A nanobody against a VRR-NUC domain protein

The starting design is a nanobody that sits against a mostly helical face of its target, a VRR-NUC domain-containing protein from Pseudomonadota, touching it with all three CDR loops.

Target sequence: MENIVKLIEQTAVPGTVIPKPKARGDFIVKGWGRRRGERALVYKIPNHNDERKPYEKGITESEWVAAHNRLNEAGDVTREWFRCALTQCNAEGSCNFTTIGGVFELLGAARYAERGTYVKV

Starting nanobody: QVQLQESGGGLVQPGGSLRLSCSASGSIYRINLMGWYRQALGKQRELVANILLSGRTSYIDSVKGRFTISRDNAKNMVYLQMNSLKPEDTAVYFCNAFININPDRFDLEEYWGQGTQVTVSS

This is the structural model for those sequences.
């Protein structure tokens, strides 16, 4: 298991509130599940139509590794990169971009710099 | 090179207290996650507690309320205050950390100390 995935597992534990730049309500880590044929970090999203049934999205281990490699190689992760590089992740939900950025903030790896951009710290 | 060194282990009676310390030394840019694991004789190593860069902590159920993890980022130290010790807490305790040594990259390596023995016995 890649060290970045181990760190995410130990940092983004169930119940962790994921930092979001302009979220209404809390985005909360649920735990590890499955998406796109592999293990994925699953989180809950407020459902303003039925608070008892939050939406759920997930980011796979390989998508985390790709985002980590992007951050190291380019010094940032951007929404444009996300849309082009992580097409299935984006198709599940565009909020997965800010989840990646928010978790990287929890790790101390990146910070929100402006709309659509997290930069390496 | 980076080294983790534990101290504070020993022999203590049931109900007693010990404070473990772990010092990280070497070429360190940032320590992201620090924790304590333990391994009793004949058992697999298990997580006891960890503490994030933010200061957020987590514990296994069997030590909640008795053990407290803390860190001093200025000194690159992590501590485990162990109160109300039980014979079941007898184990070798290991310091663990995920450490970035390169300010230009978010690259993490996992490091382990050599361990310190804690024995709780009458």
């Amino acid at each position: 298991m890649e060290n970045i995935v181990k760190l995410i597992e130990q940092t983004a534990v169930p119940g962790t509130v994921i930092p979001k730049p302009k979220a209404r309500g809390d985005f909360i880590v649920k735990g590890w599940g499955r998406r796109r044929g592999e293990r994925a970090l699953v989180y809950k999203i407020p459902n303003h139509n039925d608070e008892r049934k939050p939406y759920e999205k997930g980011i796979t281990e390989s998508e985390w590794v790709a985002a980590h490699n992007r951050l190291n190689e380019a010094g940032d992760v951007t929404r444009e990169w996300f849309r082009c590089a992580l097409t299935q992740c984006n198709a599940e939900g565009s909020c997965n971009f800010t989840t990646i950025g928010g978790v990287f903030e929890l790790l101390g790896a990146a910070r929100y710099a402006e709309r659509g951009t997290y930069v390496k710290v | 090179q980076v080294q983790l060194q534990e101290s504070g282990g020993g022999l203590v009676q049931p109900g007693g207290s010990l404070r473990l310390s772990c010092s990280a030394s070497g070429s360190i840019y940032r320590i992201n996650l620090m924790g304590w694991y333990r391994q009793a004789l004949g058992k697999q190593r298990e997580l006891v507690a960890n503490i994030l860069l933010s200061g957020r902590t987590s514990y296994i159920d069997s030590v909640k309320g008795r053990f407290t993890i803390s860190r001093d980022n200025a000194k690159n130290m992590v501590y485990l205050q162990m109160n109300s010790l039980k014979p079941e807490d007898t184990a070798v305790y290991f310091c663990n950390a995920f450490i970035n040594i390169n300010p230009d990259r978010f690259d993490l390596e996992e490091y382990w100390g050599q361990g310190t023995q804690v024995t709780v016995s009458s």

Numbering runs sequentially along each chain, not by an antibody scheme. All structures and binding effects here are computed, not measured.

In CDR3, Phe98, Phe106 and Leu108 gather around target Leu7, Asp107 hydrogen-bonds to target Asn72, and Glu110 pairs with target Lys6. Leu33 of CDR1 also meets target Leu7, while Leu52 of CDR2 rests on target Thr11.

The first mutant changes leucine 108 to isoleucine. The leucine lies against target Leu7, its backbone hydrogen-bonded to target Asn3. Predicted binding is greatly improved, and the change is kept. Isoleucine holds the same contacts, and the binder's Glu109 gains a hydrogen bond to target Asn3, perhaps because branching near the backbone steadies the loop.

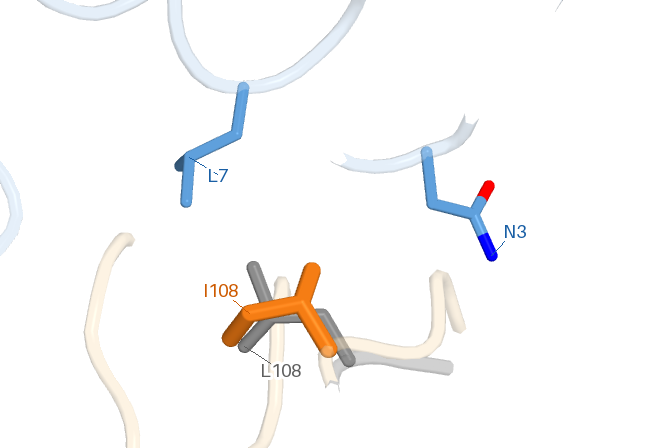
Leucine 108 (gray) to isoleucine (orange), beside target Asn3 and Leu7 (blue). Dashes in these pictures mark polar contacts in a single prediction; only those that persist from model to model count as bonds in the text.

The next mutant changes aspartate 104, which grazes target Lys120, to tryptophan, and glutamate 110, salt-bridged to target Lys6, to arginine. It ranks far worse than the best design so far and is dropped. No reliable pose emerges. Repulsion between the arginine and target Lys6 is plausible, though the tryptophan may contribute.

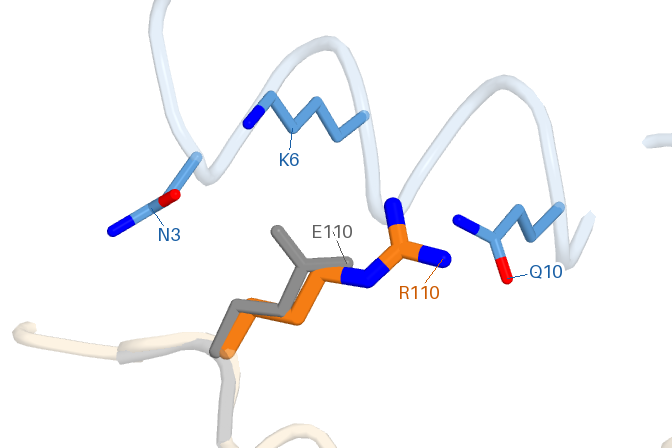
Glutamate 110 to arginine, overlaid on the earlier pose, with target Asn3, Lys6 and Gln10.

Tyrosine 29 to isoleucine comes with aspartate 107 to glycine. The tyrosine brushes target Val121, and the aspartate bonds to target Asn72. The pair is predicted to weaken binding sharply. The pose shifts: Ile29 has no lasting contact, Gly107 skims target Tyr55, and the binder's Phe106 leaves target Ile4 and Leu7. A lost hydrogen bond and glycine's flexibility may unsettle CDR3.

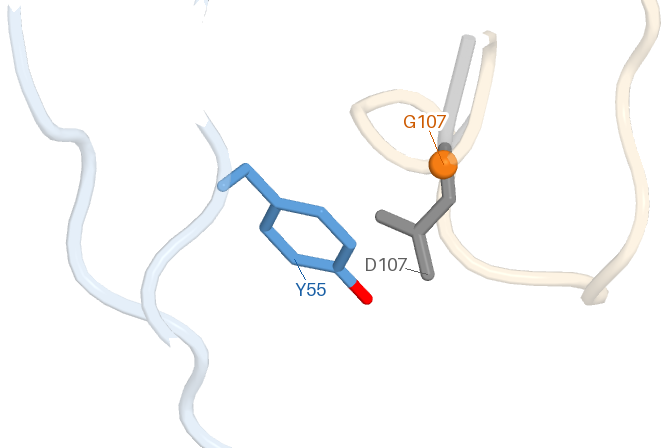
Aspartate 107 to glycine near target Tyr55, with the old binder overlaid on the new pose.

Another mutant changes phenylalanine 98 to tryptophan and isoleucine 108 to valine. The phenylalanine covers target Lys6, Leu7 and Gln10, while the isoleucine meets target Asn3 and Leu7. Predicted binding is essentially unchanged, so the pair is not adopted. Tryptophan adds contact with target Asn3 and a hydrogen bond to target Gln10, but the shorter valine loses target Leu7. Gain and loss may cancel.

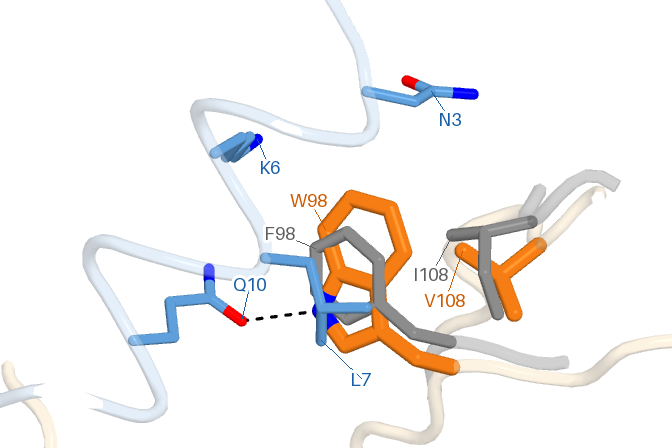
Phenylalanine 98 to tryptophan and isoleucine 108 to valine, with target Asn3, Lys6, Leu7 and Gln10.

Phenylalanine 98 to tryptophan, over that same helix, is next paired with aspartate 104 to arginine, at the edge of target Lys120. This mutant ranks better, and both changes carry forward. Trp98 again reaches target Asn3 and bonds to target Gln10, now with Ile108 retained. Arg104 only grazes target Lys120, although the binder's Pro103 backbone gains a hydrogen bond to that lysine. The larger ring with its hydrogen-bond donor probably helps, but neither change is tested alone.

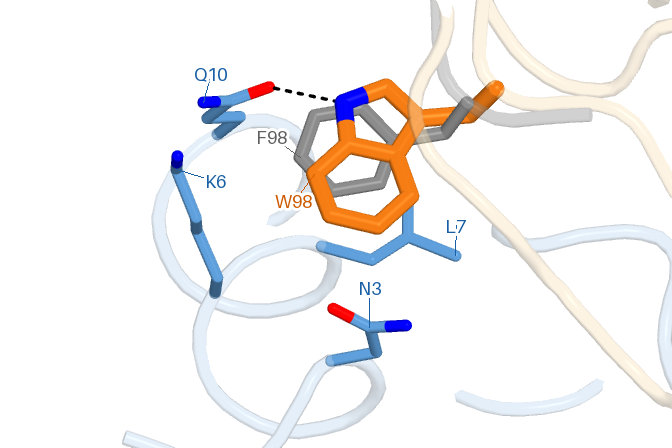
Phenylalanine 98 to tryptophan, with target Asn3, Lys6, Leu7 and Gln10.

Next come asparagine 32 to valine and serine 58 to asparagine. Asn32 hydrogen-bonds to the backbone of target Leu107, while Ser58 in CDR2 has no stable partner on the target. The combination is predicted to strengthen binding and becomes the best design so far. Val32 nestles against target Leu7 and Leu107, Asn58 brushes target Val13, and the binder's Arg30 now bonds to the backbone of target Gly108. A nonpolar side chain plausibly suits those leucines better, though Asn58 may share the credit.

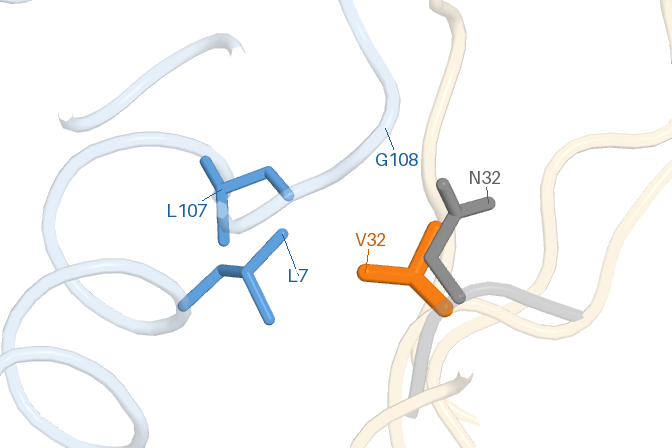
Asparagine 32 to valine, with target Leu7, Leu107 and Gly108.

Leucine 33 to proline is combined with phenylalanine 106 to aspartate. The leucine rests on target Leu7 and Thr11, and the ring lies among target Ile4, Leu7, Leu107 and Ala109. Predicted binding is greatly reduced, and the binder cannot be placed with confidence. Burying a charge among nonpolar residues is probably costly, and proline may distort CDR1.

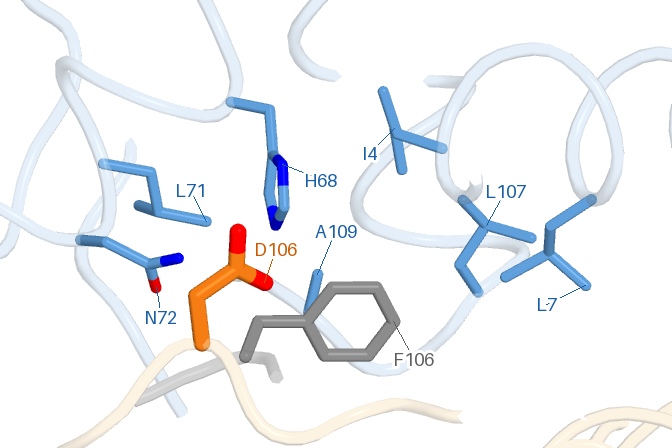
Phenylalanine 106 to aspartate, overlaid on the earlier pose, with target Ile4, Leu7, Leu107 and Ala109.

The following mutant changes arginine 30, bonded to target Gly108, to threonine, and arginine 56, loosely touching target Thr16, Val17 and Leu106, to isoleucine. It ranks about the same and is not kept. Thr30 makes no steady contact and Ile56 just reaches target Leu106, suggesting that neither arginine contributes much.

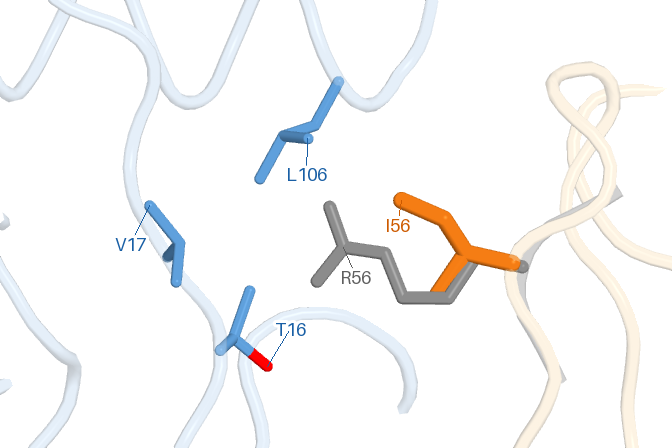
Arginine 56 to isoleucine, with target Thr16, Val17 and Leu106.

Arginine 56 to isoleucine, at the same loose contact, then accompanies asparagine 102 to serine, at a CDR3 position with no lasting hold on the target. Both are predicted to be tolerated, but neither carries forward. Ile56 again skims target Leu106, and Ser102 stays free. The binder's Arg30 loses its bond to target Gly108, another hint that this bond is dispensable.

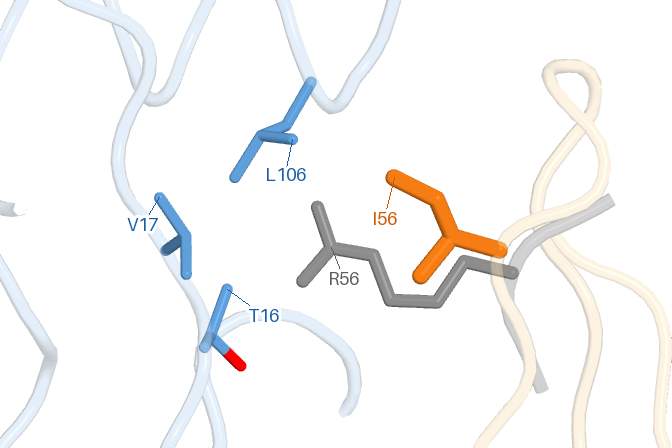
Target Thr16, Val17 and Leu106 around the change of arginine 56 to isoleucine.

In CDR1, valine 32 to leucine joins leucine 33 to glutamine. Both old residues meet target Leu7, with the valine also on target Leu107 and the leucine on target Thr11. The result is a much poorer predicted binder. Both replacements touch the target only lightly, and the binder's Asp107 loses its bond to target Asn72. Extra bulk at 32 or polarity at 33 may spoil the fit.

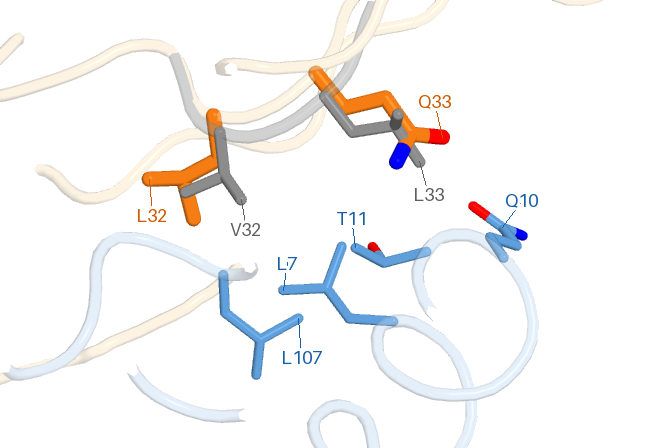
Valine 32 to leucine and leucine 33 to glutamine, with target Leu7, Gln10, Thr11 and Leu107.

Another pair is leucine 33 to glutamate and tryptophan 98 to alanine. Together the old side chains line the target helix from Asn3 to Thr11. This mutant ranks far worse and yields no trustworthy pose. Alanine removes a broad contact surface and glutamate would put charge beside target Leu7, so either could be responsible.

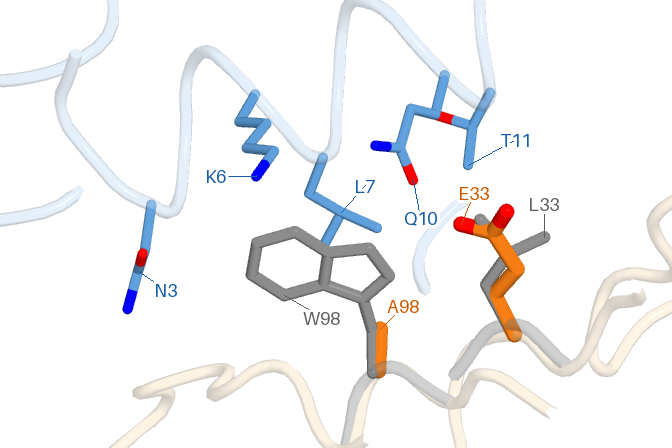
Leucine 33 to glutamate and tryptophan 98 to alanine, overlaid on the earlier pose, with target Asn3, Lys6, Leu7, Gln10 and Thr11.

Leucine 33, on target Leu7 and Thr11, next changes to phenylalanine, while arginine 56, near target Thr16, changes to valine. Predicted binding is reduced. Phe33 adds contact with target Gln10, to which the binder's Tyr37 now hydrogen-bonds, and Val56 has no steady partner. These contacts do not readily explain the loss, although the ring may fit less comfortably than leucine.

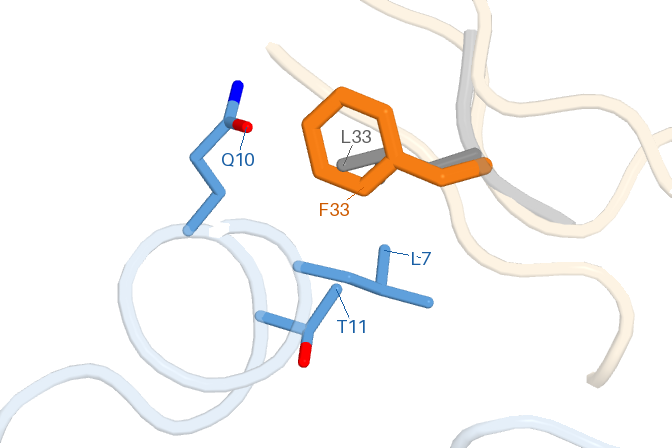
Leucine 33 to phenylalanine, with target Leu7, Gln10 and Thr11.

Valine 32, lying against target Leu7 and Leu107, changes to isoleucine on its own. Predicted binding holds level, and valine stays. Isoleucine meets the same leucines, so its extra carbon seems to add little.

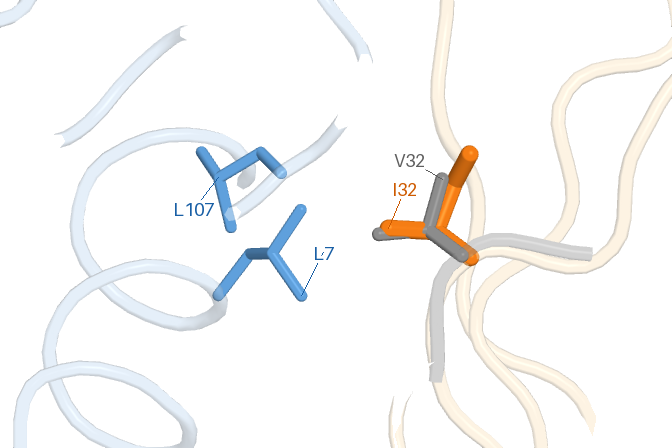
Valine 32 to isoleucine, with target Leu7 and Leu107.

Arginine 56 to isoleucine is now paired with asparagine 100 to aspartate. The arginine skirts target Thr16, Val17 and Leu106, and the asparagine has no persistent target contact. The pair is predicted to be severely damaging. The binder adopts a different pose, with Ile56 on target Gln88 and Asp100 salt-bridged to target Arg39 but near the like charge of target Glu61. Since Ile56 is tolerated in earlier mutants, the new charge in CDR3 is the likelier cause.

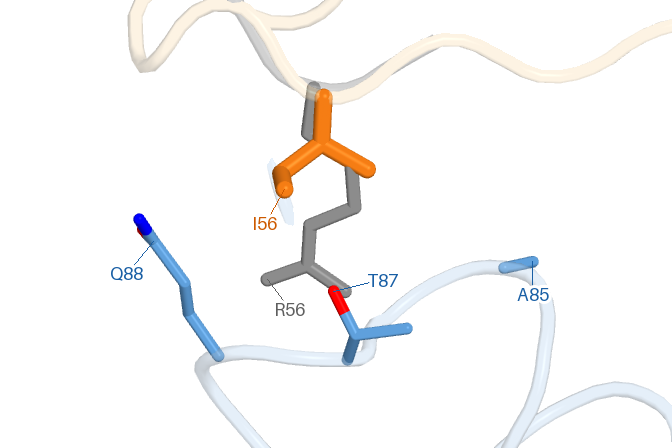
Arginine 56 to isoleucine near target Ala85, Thr87 and Gln88, with the old binder overlaid on the new pose.

Arginine 30 to alanine comes with leucine 52 to isoleucine. The arginine bonds to target Gly108, and the leucine leans on target Thr11. The ranking hardly moves, and neither is kept. Ala30 loses the bond and Ile52 only brushes target Thr11 and Leu106, while the binder's Leu33 picks up target Gln10. The lost contacts may be minor, or offset by that gain.

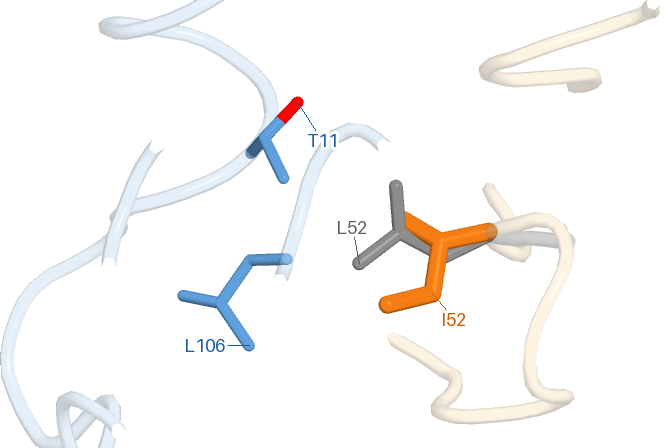
Leucine 52 to isoleucine, with target Thr11 and Leu106.

Leucine 33 to isoleucine is combined with phenylalanine 106 to leucine. Leu33 sits on target Leu7 and Thr11, and Phe106 among target Ile4, Leu7, Leu107 and Ala109. This is a far poorer predicted binder. Ile33 makes only glancing contact. Leu106 keeps the backbone bonds to target His68 and Asn72, but lies against target Leu71, Ala109 and Lys120, away from target Leu7. Both replacements are nonpolar, so shape probably matters at one or both positions.

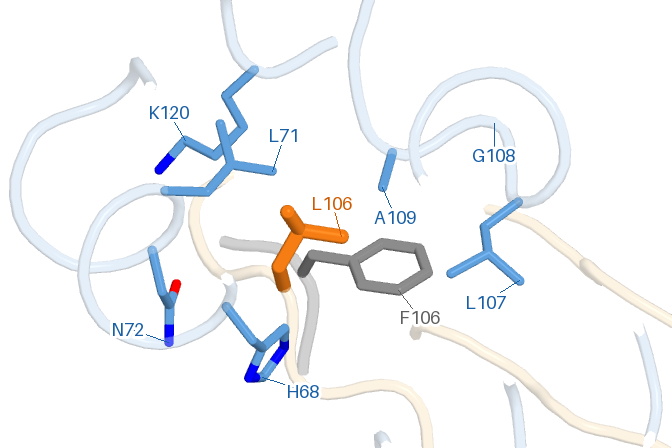
Phenylalanine 106 to leucine, with target His68, Leu71, Asn72, Ala109 and Lys120.

The best design overall carries asparagine 32 to valine, serine 58 to asparagine, phenylalanine 98 to tryptophan, aspartate 104 to arginine and leucine 108 to isoleucine. It ranks far better than the start, and its interface is predicted with confidence.

Final nanobody: QVQLQESGGGLVQPGGSLRLSCSASGSIYRIVLMGWYRQALGKQRELVANILLSGRTNYIDSVKGRFTISRDNAKNMVYLQMNSLKPEDTAVYFCNAWININPRRFDIEEYWGQGTQVTVSS

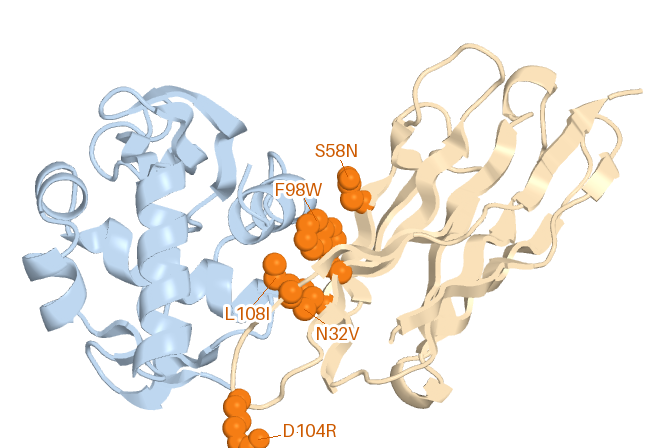
The final complex, with the target pale blue, the binder pale orange and the changed side chains as orange spheres.

Against this target, the predictions favor a binder that surrounds target Leu7 with well-fitted nonpolar side chains: valine or isoleucine at 32, leucine at 33, an aromatic ring such as tryptophan at 98, phenylalanine at 106 and isoleucine at 108. Around that core, the favored designs keep CDR3 hydrogen bonds to target Asn3, Gln10, His68 and Asn72, and the salt bridge from Glu110 to target Lys6. Binder positions 30, 52, 56 and 102 appear more forgiving.

The cautions all come from paired changes, so individual blame is uncertain. The predictions disfavor replacing the binder's Leu33, removing the rings at 98 or 106, putting glycine at 107, adding negative charge at 100 and reversing the charge at 110.